Researcher: The site on this bacterial ABM domain-containing protein mixes oily side chains with charged ones, across a helix, a loop and neighbouring strands. How can a helical minibinder cover the nonpolar surface while accommodating the charges around it?

The target sequence is: MFARFYKFYITSEYFDDLLKFFDEKAKPLIESVDGHLGIHSVRTSETECIMVSFYTNKDAAEAASEKAAVIFVEMGKWMSAPPEVMGEGEVLRSLNLGH

The starting binder, 94 residues long, is: EEEEEEEEEEEEEEEELIKIILKLLKTSLKRAKSIEEMFAYVKFIAKFMGVDPDRIDEIVKLAKKNDPSKDEIIEILINVLARLLLKRLKKKKQ

This is the structural model for those sequences.
Amino acid sequence: MFARFYKFYITSEYFDDLLKFFDEKAKPLIESVDGHLGIHSVRTSETECIMVSFYTNKDAAEAASEKAAVIFVEMGKWMSAPPEVMGEGEVLRSLNLGH
Amino acid sequence: EEEEEEEEEEEEEEEELIKIILKLLKTSLKRAKSIEEMFAYVKFIAKFMGVDPDRIDEIVKLAKKNDPSKDEIIEILINVLARLLLKRLKKKKQ
């Protein structure tokens, strides 16, 4: 399993609009990507969000990059600065407590 | 036959995605507050598309010799990225 971590800079007034975009447009596109295992989005401050995406392997993450890029450029209307890749790599442990 | 048809559909789909990405990126670049933000955004997208960001820096450096306007810089960035992405797409074909 492979993961990518992103940092997004969001204008605070547009956070609800961004979440609506995710639910209506980004989520269906993500669900169409072979080997995508899911996303967690975490609000870390009024203007910052960290997102992690999971893939079956590195090749699946690379194959999904074009569709991911569409989502990232559409998000630009709500961002106050360009996004950053914080890191990526093999998932060494995954513990799901099923809540 | 079936394999060839599927491969052709994937290539057309990738080319259409590239066109969509470039169009949306151009709109985002028009909203950028500085040249540095424009470069950061283009390099971020280039990374995901498998394009060496340093290639973008080289071409933009040459273009800056003409003291371009913001709109001219945006067109240069979009055209450079488009050329590099389409070249990469052709290499996958080979």

Modeller: Every structure here, like every gain, loss or tie, is a computed estimate rather than a measurement. In the starting model, the binder's first helix lies along the target helix that carries E66, A69, V70 and V73. Its second helix reaches target F72, the loop at P82 and P83, and strand residues R4, Y6 and V85. Each candidate is compared with the parent sequence, meaning the best design up to that point.

Researcher: What does M49Y do in the binder's second helix?

Modeller: It is predicted to impair binding. M49 rests against target E66, but with tyrosine there the complex has no reliable pose, so the new contacts cannot be described. A bulky, rigid ring may fit poorly where a flexible chain lay. Methionine stays.

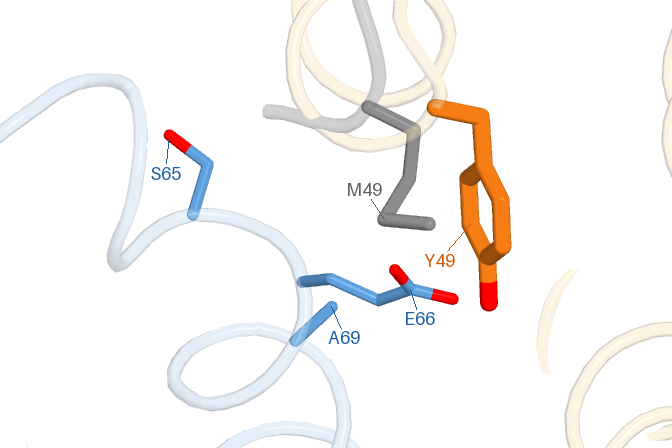
Binder substitution M49Y near target S65, E66 and A69, with the old side chain in gray, the new one in orange and target residues in blue. These views use one predicted model apiece and draw its polar contacts as dashes; the discussion ignores those that don't recur across predictions.

Researcher: And Y41W, in the same helix?

Modeller: Predicted affinity rises. Y41 hydrogen-bonds to the backbone of target F72 and lies against G76, P82 and P83. Tryptophan gives up that bond, keeps the other contacts and adds M79. Its broader ring probably covers this nonpolar patch well enough to outweigh the lost bond. W41 enters the parent sequence.

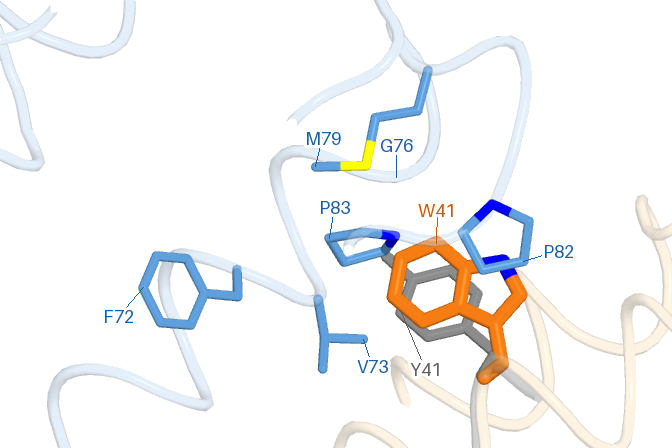
Y41W with target F72, V73, G76, M79, P82 and P83.

Researcher: How does M49E fare?

Modeller: It scores level with the parent sequence. Glutamate keeps methionine's contact with target E66 and also touches S65, but puts a negative charge close to that of E66. The added contact and the repulsion may offset each other. Considering the tyrosine result, shape seems to matter more here than charge. M49 is retained.

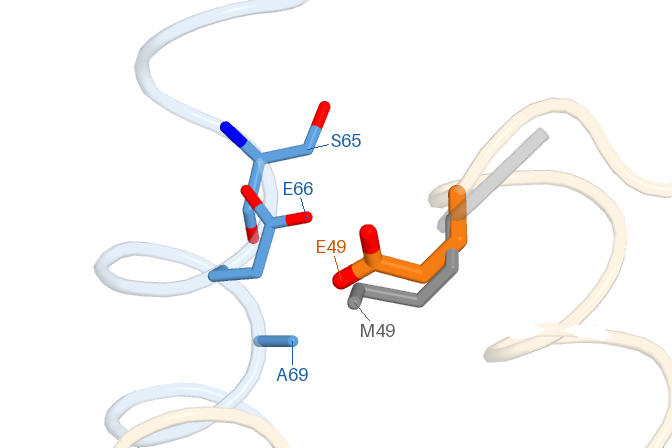
M49E beside target S65, E66 and A69.

Researcher: What about E14Y in the first helix?

Modeller: The modelled interaction is essentially unchanged. Tyrosine replaces a like-charge approach to target E66 with a packing contact. Elsewhere, binder L17 picks up target V70, while the backbone of binder F48 loses its hydrogen bond to S65. Removing an apparent repulsion brings no net benefit, and E14 stays.

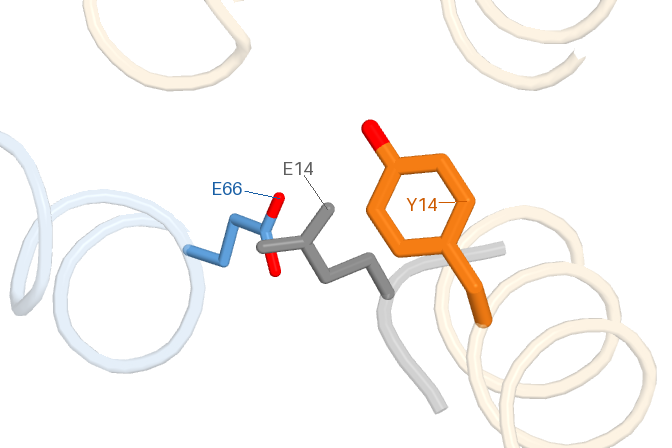
E14Y next to target E66.

Researcher: What happens with A40G, K47E and K92R together?

Modeller: This candidate scores above the parent sequence. In the second helix, A40 sits against target P82, which glycine only grazes. K47 has no persistent contact in the parent sequence, whereas E47 leans on target V85. In the fourth helix, K92 hardly reaches target E66, but arginine forms a salt bridge with it. The backbone of binder F48 also gains a hydrogen bond to target R4.

Pairing arginine with an acidic residue makes chemical sense, but none of these substitutions appears alone, so the credit cannot be assigned. All three are carried forward.

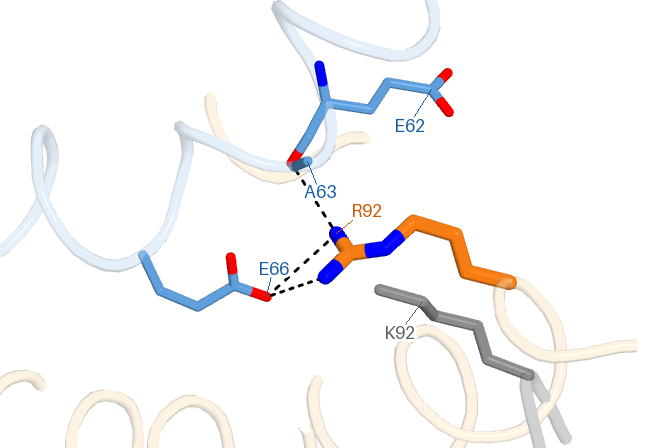
K92R with target E62, A63 and E66.

Researcher: What is the effect of S28L in the first helix?

Modeller: The modelled interaction gets stronger. In the current parent sequence, serine just brushes target V73. Leucine settles against G76, and binder M49 gains contact with A69. Glycine has no side chain, so it plausibly leaves room on the target helix for a larger nonpolar group to fill. L28 is kept.

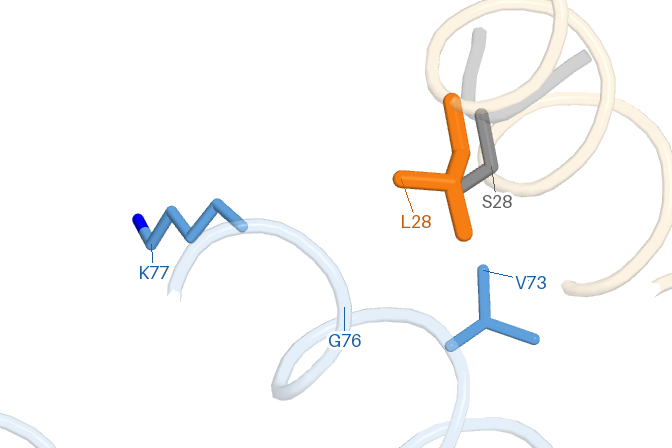
S28L alongside target V73, G76 and K77.

Researcher: And N79K, in the fourth helix?

Modeller: Predicted affinity holds steady. Neither asparagine nor lysine makes lasting contact with the target, so the added charge has no evident partner there. The binder keeps N79.

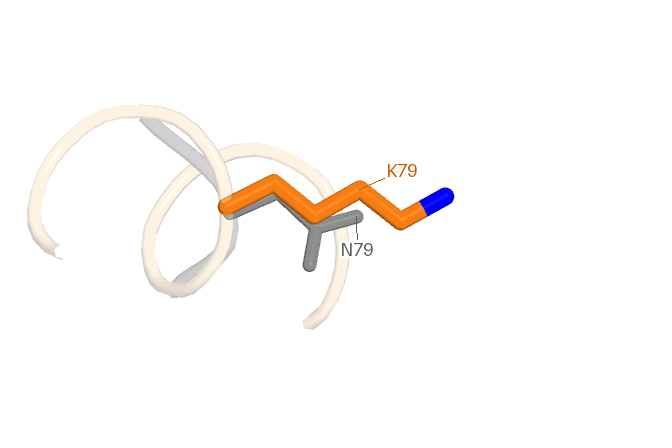
N79K, with no target residue near enough to be drawn.

Researcher: How does F44I in the second helix compare?

Modeller: It scores far below the parent sequence. F44 lies against target F72, P83, E84 and V85, while isoleucine holds only P83 and E84. The losses spread: binder I20 leaves target V70, and binder F48 loses both its packing and its backbone hydrogen bond with R4, though it gains a backbone bond to S65.

The phenyl ring appears to bridge the target's helix and strand, a span that the shorter, branched isoleucine cannot cover despite being hydrophobic too. F44 stays.

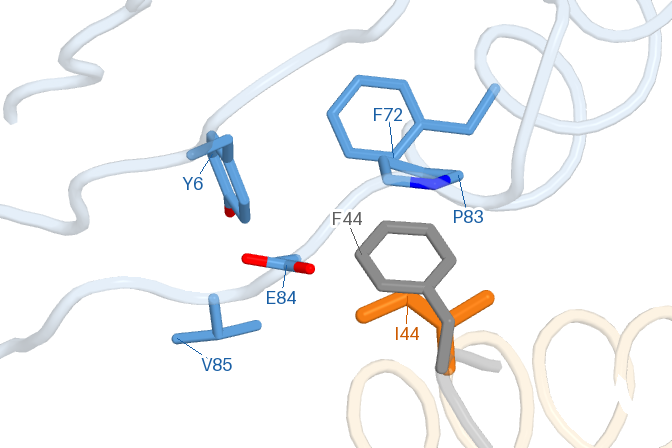
F44I among target Y6, F72, P83, E84 and V85.

Researcher: What about F48V, one helical turn along?

Modeller: That is predicted to improve binding. F48 touches target R4, Y6, S65, A68, A69 and F72, and its backbone hydrogen-bonds to R4. Valine packs only against A69 and F72, but keeps the backbone bond to R4 and adds one to S65. The backbone of binder E47 now bonds to R4 as well.

The smaller side chain may let this part of the helix seat itself where its backbone meets the target's polar groups. More side-chain contact does not always mean a better fit. V48 joins the parent sequence.

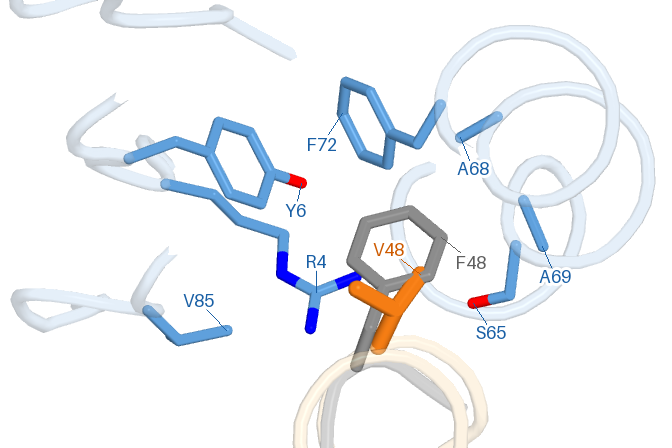
F48V with target R4, Y6, S65, A68, A69, F72 and V85.

Researcher: With valine now next door, what does M49E do?

Modeller: Predicted affinity again stays about the same. Methionine now touches target S65, E66 and A69. Glutamate keeps the first two and hydrogen-bonds to S65 and the backbone of E66. However, it loses A69 and brings like charges together at E66, while binder V48 loses its backbone bond to S65. The gains and losses seem to cancel, and M49 remains.

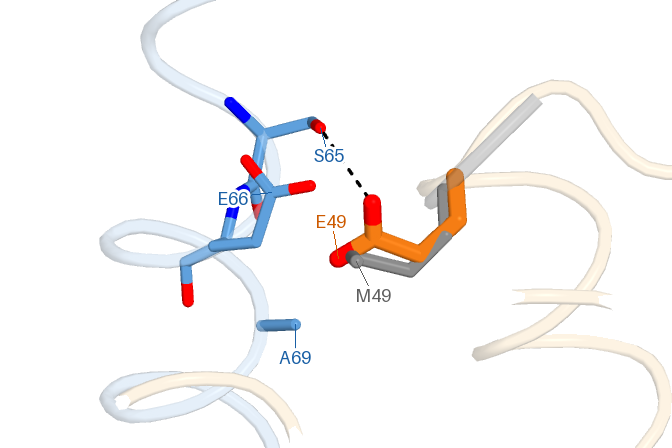
M49E near target S65, E66 and A69.

Researcher: What comes of L62K in the third helix?

Modeller: The candidate ties with the parent sequence. Neither residue engages the target consistently, which probably explains why even a switch from oily to charged makes little difference. L62 is kept.

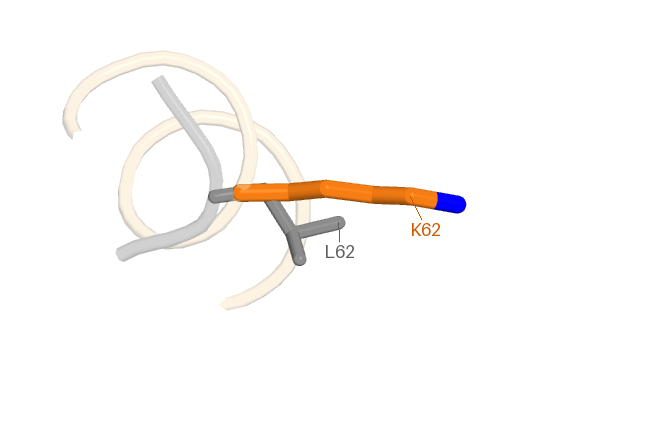
L62K, with no target residue close enough to show.

Researcher: And I21L, in the first helix?

Modeller: The modelled interaction is about as strong as before. Isoleucine contacts target E66, A69 and V70, whereas leucine shifts to A69, V70 and V73. Binder L17 gains target K67, and binder L25 and L28 pick up V73 as L24 lets go of it. This looks like the same nonpolar surface being shared out differently. I21 stays.

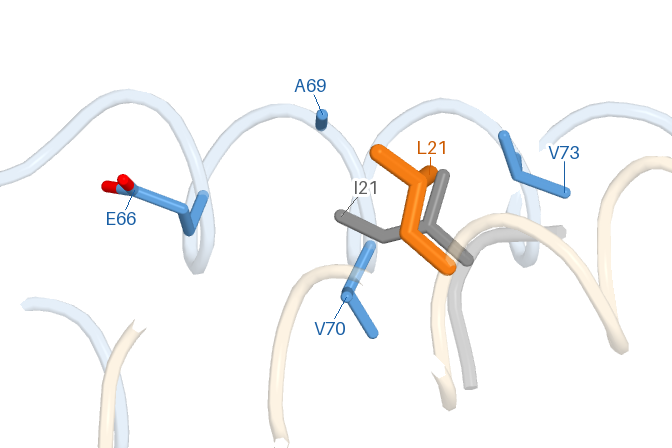
I21L against target E66, A69, V70 and V73.

Researcher: What does E36D do in the second helix?

Modeller: It has no clear effect on predicted binding. Aspartate keeps the charge on a shorter chain, and neither version has a stable contact with the target. E36 remains.

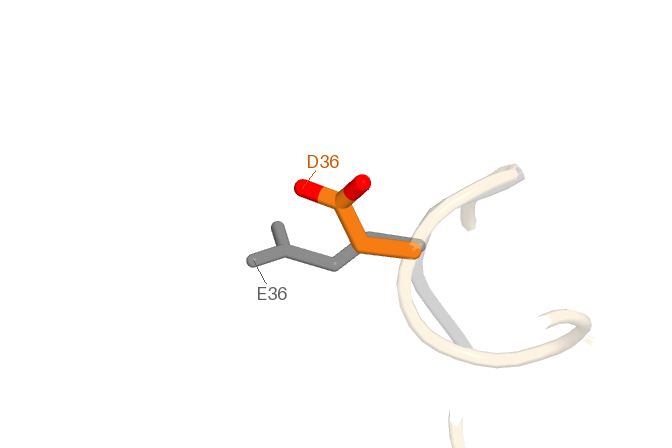
E36D, with no target residue within drawing range.

Researcher: How about I78L in the fourth helix?

Modeller: It scores on a par with the parent sequence. One hydrophobic isomer replaces another, with neither in sustained contact with the target, and I78 is retained.

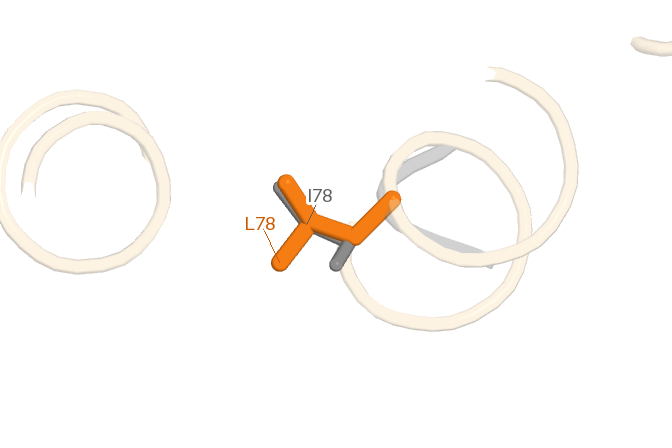
I78L, with no target residue near enough to appear.

Researcher: And L22M in the first helix?

Modeller: Predicted affinity is largely unaffected. Although neighbouring I21 is in the interface, neither leucine nor methionine here keeps a hold on the target. L22 stays.

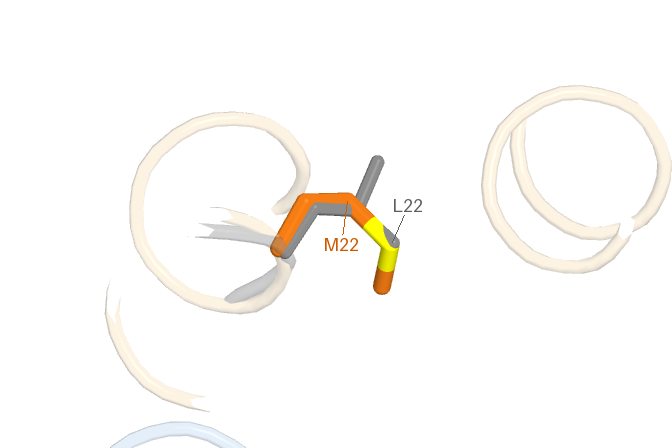
L22M, with no target residue close enough to be drawn.

Researcher: What happens when I21L, R31K and M49E are combined?

Modeller: The candidate scores much the same as the parent sequence. L21 again trades target E66 for V73, and neither arginine nor lysine at binder position 31 makes a persistent contact. E49 gives up A69 and hydrogen-bonds to S65, with its charge near E66. Binder L17 gains target K67, and L28 and W41 gain V73, while L24 loses V73 and V48 loses its backbone bond to S65. Contacts are rearranged without net benefit, so none of these substitutions is adopted.

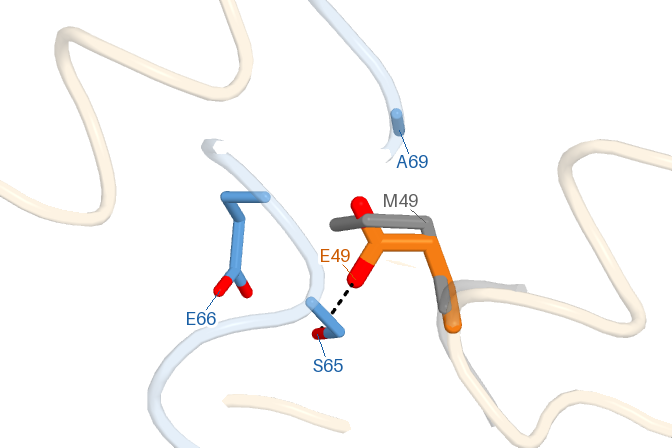
M49E in the combined candidate, with target S65, E66 and A69.

Researcher: Which design is best overall?

Modeller: The one carrying S28L, A40G, Y41W, K47E, F48V and K92R. It scores far above the starting binder and its interface is predicted with confidence, although whether it really binds is unknown.

Its sequence is: EEEEEEEEEEEEEEEELIKIILKLLKTLLKRAKSIEEMFGWVKFIAEVMGVDPDRIDEIVKLAKKNDPSKDEIIEILINVLARLLLKRLKKRKQ

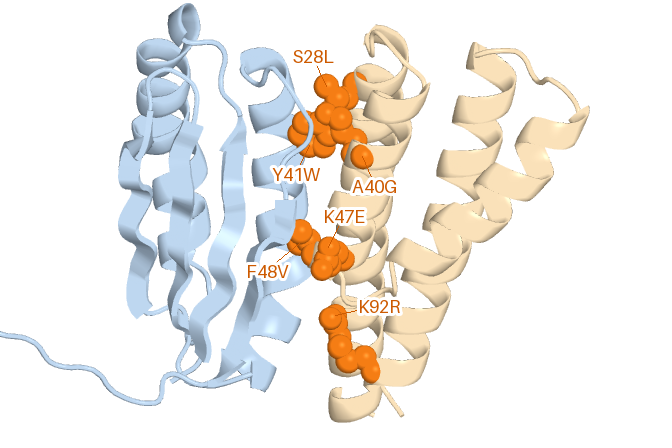
The whole final complex, with the target in pale blue, the binder in pale orange and side chains that differ from the start as orange spheres.

Researcher: So what does this target want from a binder?

Modeller: The predictions favor a nonpolar centre with side chains sized to each spot. That means a broad aromatic at binder position 41 over target G76, M79, P82 and P83, phenylalanine at 44 spanning F72 and V85, and leucine at 28 against G76. Position 48 does better with valine than phenylalanine, with the backbone there bonding to target R4 and S65. Binder I20, I21, L24 and I45 cover the target helix around A69, V70 and V73, and leucine serves equally at 21.

At the acidic edge, binder R88 and R92 pair with target E62 and E66, though their individual contributions are not isolated. Position 49 accepts a flexible methionine or glutamate. The predictions argue against tyrosine at 49 and especially against trading the ring at 44 for isoleucine, and they offer little reward for substitutions confined to positions that do not touch the target.